Side-chain swaps in a nanobody modelled against Cas2

The nanobody initially covered a patch of strand and adjoining loop on the CRISPR-associated endoribonuclease Cas2, where aromatic and aliphatic side chains lay beside a serine and an arginine. All structures and binding outcomes described here were computed rather than measured.

Target sequence: MYDEHYTRLNQYRSLWILVFFDLPTETRKERKIASEFRKKLLDDGFSMFQFSIYIRFCASRENAEVHTKRIRNSLPEHGKIGVMQITDKQFGMMELFYGKKPVETDKPSQQLELF

Starting nanobody: EVQLVESGGRLVRTGGSLRLSCAASGLTSNTGSSSWFRQAPGKEREVVADIYSRDGITWHADFVKGRFTISRDNAKNTVYLQMNSLKPEDTAVYYCARQATVGGVVRLHWGQGTQVTVSS

Computed backbone of the complex, before any changes:
């Protein structure tokens, strides 16, 4: 009737880039730099996952490297910035909670597979 | 709920053209990218093209470069794949996928797929 399971993308072909940072924001100049960095991420196709954590789907390893390189070329001078890539399988394994309530993260919507 | 509906797949002759559409509904944010994938019988699903909905930056896989063009109509919340100079090797089910935030959750959403068949 409906497909509650779908095949995750090949674990080595599609990736998500996570960017997480702690930038100084004590001065007006620092706040502007942080705001501009967030805007660059949004303009490059990242979505805010939560405050100071941004995530982007990349359909291929080559695409992920392009976007990771763009981040490396636009890093602010100061602050702590982490960049990592995870597979679509790993992203699908993520547990999300609002307070103590679990949030459903992966509903079957595709007709790619039948039980 | 987020729904993606592909349309436009059909039988066409080699050298022909076809435009696929992917209409989206139920989105709370328009900040993610949209992609076209395809899967031929017995093969793994492969990425065809990608577009970021905000600024329209595009990417196309080498095997379709110059023949396929991804585009979008922001007013209709629809993404297109214009396919020209079609070859039998392009025969596949075509799927759209979109990164979207729904209820604060960022995830990839998929459509049901549309069949494209290219005859010799």
């Amino acid at each position: 009737m409906y497909d509650e399971h779908y095949t995750r993308l090949n674990q080595y072909r599609s990736l998500w880039i996570l960017v997480f940072f702690d930038l100084p924001t004590e001065t007006r100049k620092e706040r502007k730099i942080a705001s501009e960095f967030r805007k660059k991420l949004l303009d490059d196709g990242f979505s805010m996952f939560q405050f100071s954590i941004y995530i982007r789907f990349c359909a291929s390893r080559e695409n992920a490297e392009v976007h990771t390189k763009r981040i490396r070329n636009s890093l602010p001078e100061h602050g702590k910035i982490g960049v990592m890539q995870i597979t679509d399988k790993q992203f699908g394994m993520m547990e999300l909670f609002y307070g103590k309530k679990p949030v459903e993260t992966d509903k079957p919507s595709q007709q790619l597979e039948l039980f | 709920e987020v729904q993606l509906v592909e349309s436009g797949g059909r039988l066409v002759r080699t050298g022909g053209s076809l435009r696929l559409s992917c209409a989206a509904s139920g989105l709370t944010s328009n900040t993610g990218s949209s992609s076209w994938f395809r899967q031929a019988p017995g093969k793994e699903r492969e990425v065809v093209a990608d577009i970021y909905s905000r600024d329209g930056i595009t990417w196309h896989a080498d095997f379709v470069k110059g023949r396929f063009t991804i585009s979008r109509d922001n007013a209709k919340n629809t993404v297109y794949l214009q396919m020209n100079s079609l070859k039998p090797e392009d025969t596949a089910v075509y799927y759209c996928a979109r990164q979207a935030t729904v209820g604060g959750v960022v995830r990839l959403h998929w459509g049901q797929g549309t069949q494209v068949t290219v005859s010799s």

Residues were numbered sequentially along each chain, without an antibody scheme. In the starting model, the binder's CDR3 residues Gln99, Val106 and Leu108 gathered around target Trp16, its framework residues Phe37 and Val47 rested on target Ala59, and its CDR2 residue Asp50 formed a salt bridge with target Arg56. Each round's swaps were made in the binder and judged against the baseline, the best design up to that point.

Round 1. Ser35 to Val in CDR1 was combined with Gly103 to Tyr, Gly104 to Trp and Val106 to Asn in CDR3, and in silico, affinity declined relative to the baseline. Val106 had packed against target Trp16, Ser47, Phe49 and Ile55, whereas Ser35 only grazed target Phe57 and the glycines target Tyr98. The variant could not be placed reliably. A polar amide may have suited that largely hydrophobic patch poorly, but no swap was tested alone.

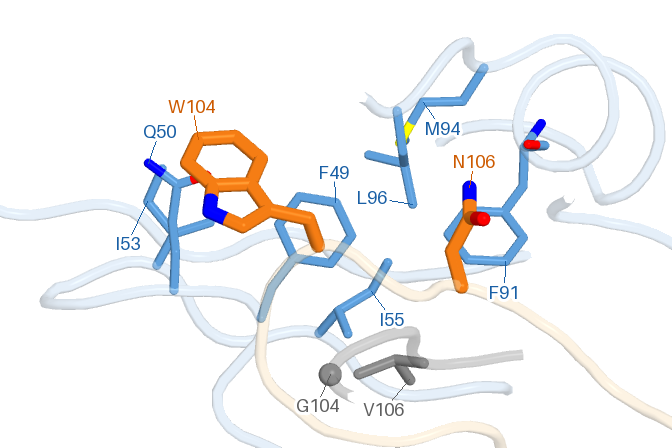
Val106 to Asn and Gly104 to Trp are laid onto the earlier pose near target Phe49, Ile55 and Leu96, with old side chains gray, new ones orange and target residues blue. Here and below, any dashes link polar atoms that lie close in one sampled model; only those that persist from model to model count as bonds in the text.

Round 2. As a result of Gly32 to Val in CDR1, predicted affinity fell. The glycine had made no lasting target contact and the variant had no dependable pose, so contacts did not explain the loss. The loop may have needed glycine's small size or flexibility.

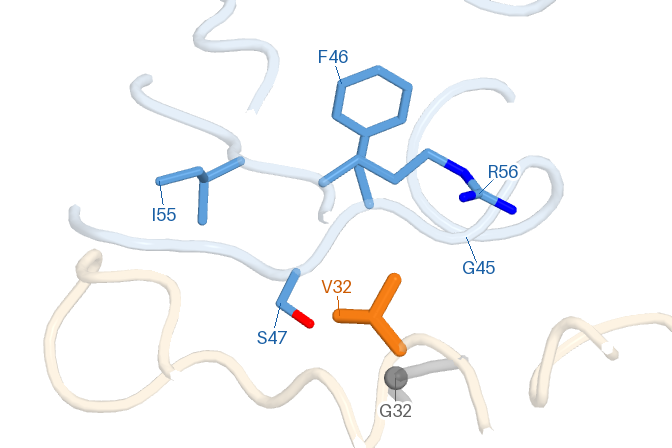
Gly32 to Val is laid onto the earlier pose near target Gly45, Phe46 and Ser47.

Round 3. Once Leu108 to Ile was made in CDR3, the binder was expected to grip more loosely than the baseline. Leucine had lain against target Trp16 and Phe57, and the variant's placement was uncertain. Because the two side chains are similarly hydrophobic, branching closer to the backbone probably fitted these rings less well.

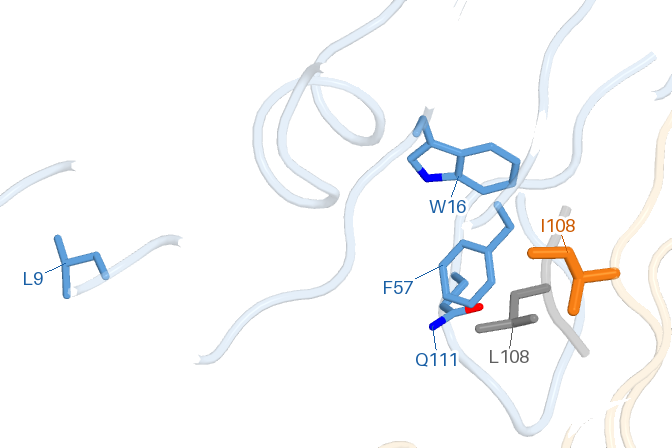
Leu108 to Ile is shown with target Leu9, Trp16 and Phe57.

Round 4. Introduced into CDR3, Gly103 to Arg was neutral for predicted binding and was not kept. Glycine had brushed target Tyr98. The pose shifted and arginine found no consistent partner, so its charge apparently added nothing.

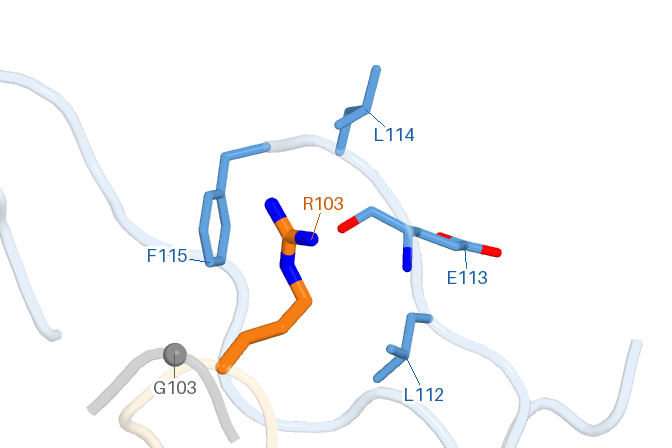
Gly103 to Arg is shown with target Leu112, Glu113 and Phe115.

Round 5. After Arg107 to His in CDR3, the modelled binder likely bound more loosely. Arginine had only skimmed target Trp16 and Asp106, and the variant gave no trustworthy pose. Such faint contacts left the decline unexplained.

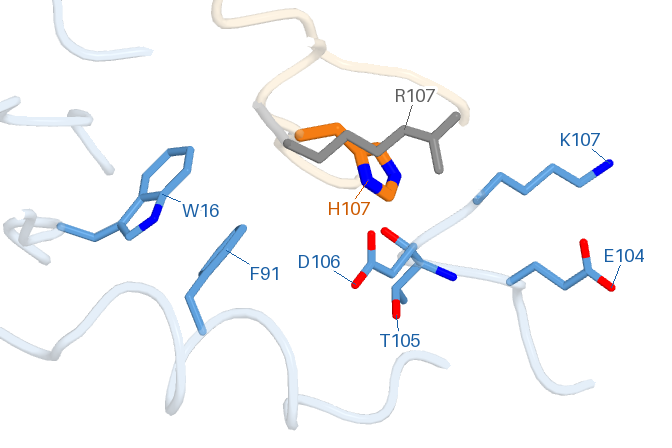
Arg107 to His is laid onto the earlier pose near target Trp16 and Asp106.

Round 6. Tyr52 to Ala in CDR2 appeared to leave computed affinity higher, and the variant became the baseline. Tyrosine had held no stable contact, whereas alanine sat against target Asp44 in a shifted pose. Binder Thr31 and Arg54 gained packing against target Leu42, as did binder Asp50 against target Asn63. Removing the bulky ring plausibly let CDR1 and CDR2 settle against these helical residues.

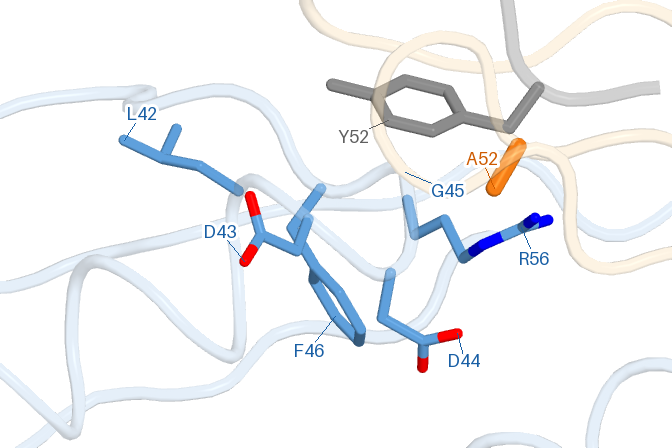
Tyr52 to Ala is shown with target Leu42, Asp43 and Asp44.

Round 7. In silico, the affinity of the CDR3 variant Val105 to Arg was on par with the baseline, and the swap was set aside. A glancing contact with target Val103 gave way to packing against target Leu96, while binder Arg107 stopped packing against target Asp106. Gain and loss may have cancelled.

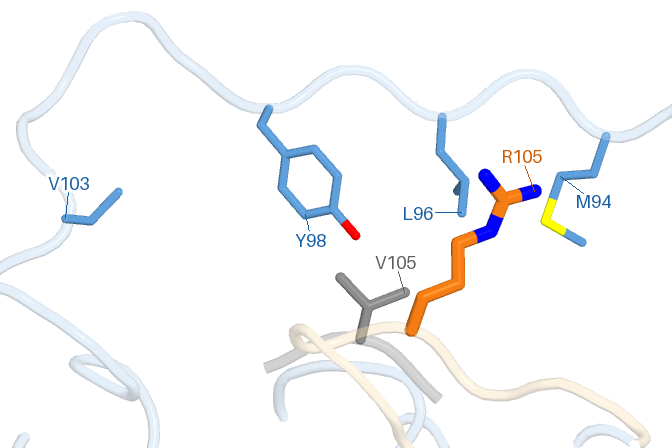
Val105 to Arg is shown with target Leu96, Tyr98 and Val103.

Round 8. As a result of Gln99 to Ala in CDR3, predicted affinity was neither gained nor lost, and glutamine stayed. It had packed against target Trp16 and Arg56 and hydrogen-bonded to target Ser47 and the backbone of Gly45, Ile55 and Phe57. Alanine retained only the Trp16 contact. The hydrogen bonds perhaps did little more than repay the cost of removing water from the amide.

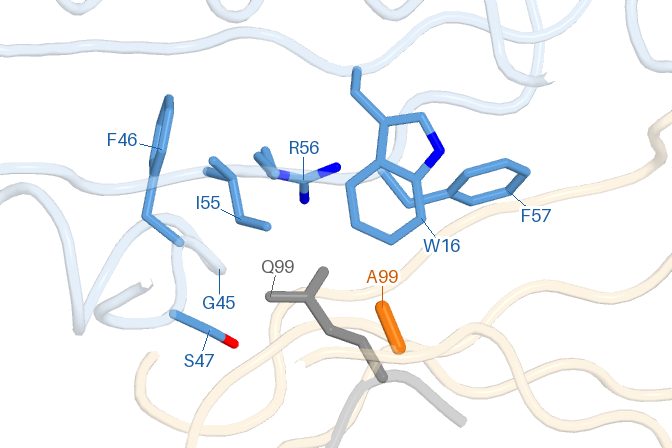
Gln99 to Ala is shown with target Trp16, Ser47 and Arg56.

Round 9. Once Gln99 to Arg was made, the binder was predicted to grip far more loosely than the baseline. No credible pose replaced glutamine's network of contacts. Since alanine had been tolerated, the likelier problem was forcing a longer, positively charged side chain into a confined site beside target Arg56.

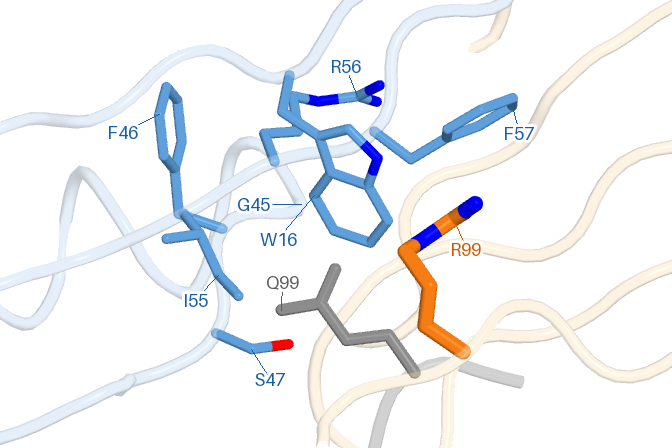
Gln99 to Arg is shown with target Trp16, Arg56 and Phe57.

Round 10. Introduced together, Gly32 to Tyr, Arg54 to Leu, Gln99 to Ala and Val105 to Arg were a large setback for predicted binding, and the complex could not be modelled with confidence. Gly32 had lightly touched target Gly45, Phe46 and Ser47. Arg54, although near the like charge of target Lys39, had packed against target Leu42 and formed a salt bridge with target Asp43. The two CDR3 swaps had each been neutral alone, which suggested crowding at position 32 or the missing salt bridge, without isolating either.

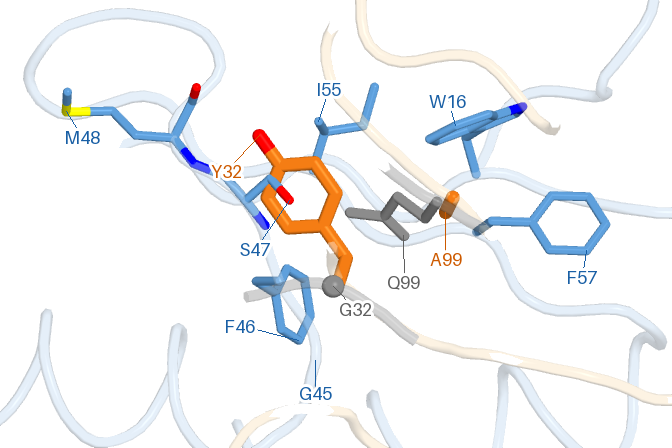
Gln99 to Ala and Gly32 to Tyr are laid onto the earlier pose near target Trp16, Phe46 and Ser47.

Round 11. After Asp55 to Ser in CDR2, with Ala100 to Gly, Val105 to Ile and Arg107 to Gly in CDR3, the modelled binder likely bound tighter, and all four swaps entered the baseline. Asp55 had formed a salt bridge with target Arg70 but sat against the like-charged target Asp43. Serine still packed against Asp43 and hydrogen-bonded to its backbone, presumably without the repulsion. Position 100 remained without a steady contact, Ile105 grazed target Leu96 and Tyr98, and Gly107 gave up a salt bridge to target Asp106. In CDR1, Thr31 and Gly32 gained hydrogen bonds to target Ser47, and Ser33 to the backbone of target Phe57, while some contacts lapsed, including binder Ile57 on target Arg70. No single swap could be credited.

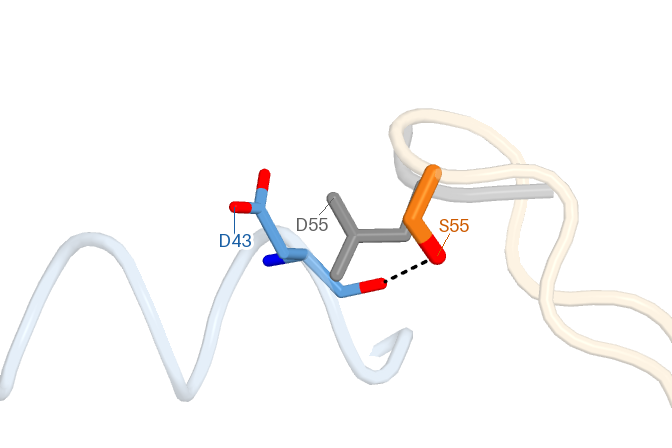
Asp55 to Ser is shown beside target Asp43, with the old binder laid onto the new pose.

Round 12. Ser33 to Tyr in CDR1 appeared to leave computed affinity far lower. Serine's hydrogen bond to the backbone of target Phe57 was exchanged for packing against target Arg56. The pose moved, and packing was lost between binder Phe37 and target Phe57 and between binder Trp59 and target Asn63. The ring was probably too large for this position.

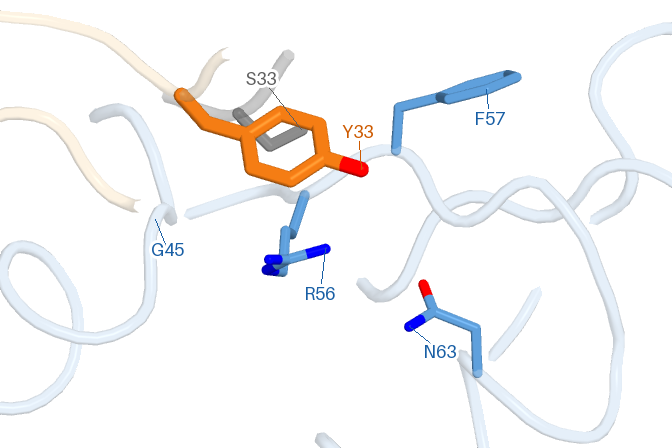
Ser33 to Tyr is shown with target Arg56, Phe57 and Asn63.

Round 13. In silico, the affinity of the CDR1 variant Thr31 to Arg declined relative to the baseline. Threonine had packed against target Leu42 and hydrogen-bonded to target Ser47. Arginine merely brushed Leu42, and binder Gly32 also lost its bond to Ser47. A long, charged side chain may have been hard to accommodate beside these uncharged residues.

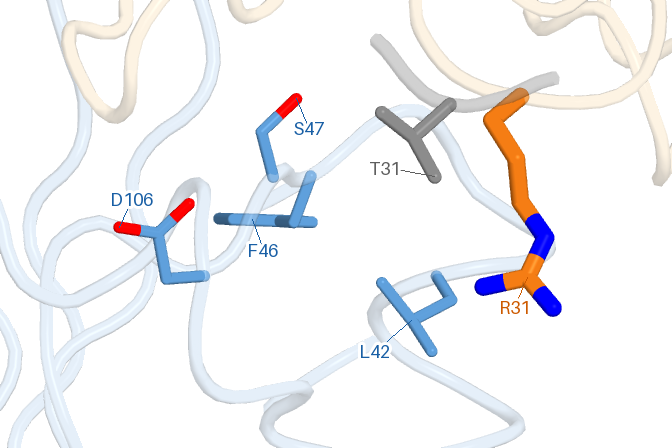
Thr31 to Arg is shown with target Leu42, Phe46 and Ser47.

Round 14. As a result of Gly32 to Asp, predicted affinity dropped. Where glycine had offered a backbone hydrogen bond to target Ser47, aspartate bonded to that serine and packed against target Gly45, Phe46 and Ser47. However, the pose shifted, and binder Thr31 and Ser33 lost their hydrogen bonds. As with valine, adding a side chain here seemed to disturb the loop.

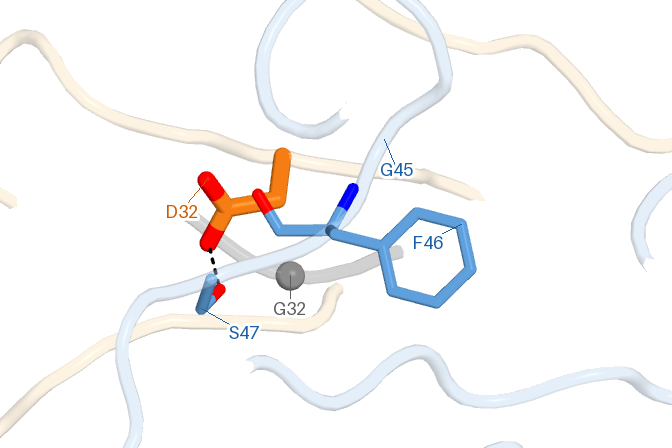
Gly32 to Asp is shown with target Gly45, Phe46 and Ser47.

Round 15. Once Thr31 to Val, Arg54 to Ile, Ile105 to Asn and Val106 to Phe were made, the binder was expected to grip far more loosely than the baseline. Val31 touched target Ser47 without threonine's hydrogen bond, and Ile54 touched target Leu42 and Asp43 without arginine's salt bridge. Asn105 met target Thr105, while position 106 kept target Ile55 but traded Ser47 for Met48 and Phe49. The pose also shifted. Lost polar pairing or phenylalanine's bulk could have been responsible, but their effects were not separable.

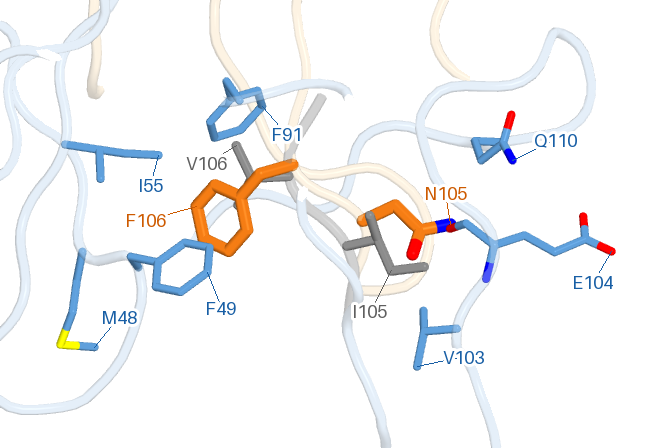
Val106 to Phe and Ile105 to Asn are shown with target Met48, Phe49, Ile55 and Val103.

Round 16. Introduced into CDR1, Ser29 to Ala was an improvement for predicted binding and was carried forward. Neither residue made a steady target contact. Binder Gln99 regained a hydrogen bond to the backbone of target Gly45, while binder Thr31 and Gly32 lost theirs to target Ser47, and Thr31 stopped packing against target Leu42. These changes did not explain the gain, which may have arisen through loop conformation.

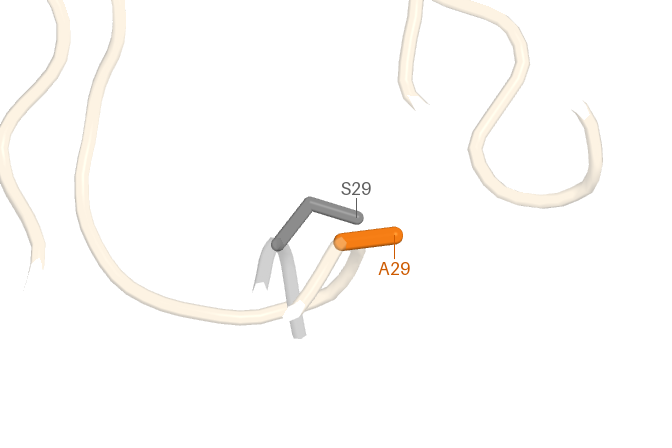
Ser29 to Ala is shown with the old binder laid onto the new pose and no target residue near enough to draw.

Round 17. After Thr58 to Ala in CDR2, the modelled binder likely bound as before, and the baseline stood. Neither side chain engaged the target consistently, as would be expected of a position outside the interface.

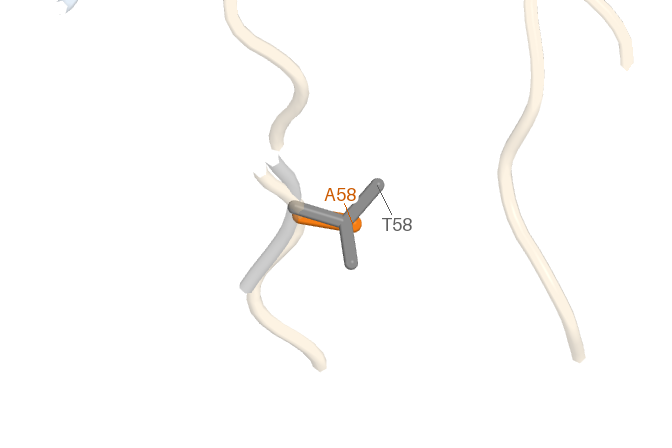
Thr58 to Ala is shown with no target residue near enough to draw.

The best design was that of round 16, which carried Ser29 to Ala, Tyr52 to Ala, Asp55 to Ser, Ala100 to Gly, Val105 to Ile and Arg107 to Gly. Its predicted binding was far better than that of the starting nanobody, although confidence in the modelled interface was moderate.

Final nanobody: EVQLVESGGRLVRTGGSLRLSCAASGLTANTGSSSWFRQAPGKEREVVADIASRSGITWHADFVKGRFTISRDNAKNTVYLQMNSLKPEDTAVYYCARQGTVGGIVGLHWGQGTQVTVSS

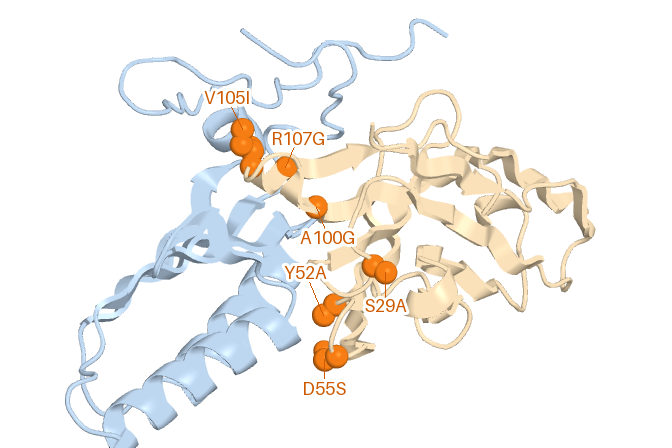
The final complex is shown with the target pale blue, the binder pale orange and the side chains that differ from the start as orange spheres.

Overall, the predictions favored a binder that covered target Trp16, Ile55 and Phe57 with well-fitting aliphatic side chains: Leu108, for which even isoleucine was a poorer choice, and Val106, which was varied only in combination. Binder Phe37, Val47 and Trp110 extended this cover to target Leu9 and Ala59, and binder Asp50 and Glu44 paired with target Arg56 and Arg13, respectively, although none of these was varied. Binder position 99 accepted glutamine or alanine but not arginine.

Facing target Asp43 and Asp44, the predictions favored small alanine over tyrosine at binder position 52 and, on the weaker evidence of combined swaps, a positive Arg54 and an uncharged Ser55. In CDR1 they favored the compact Ala29, Thr31, Gly32 and Ser33. The changes to avoid were an added side chain at position 32, bulk at positions 31 and 33, and histidine at 107. Across this surface, fit appeared to matter more for predicted affinity than added contacts.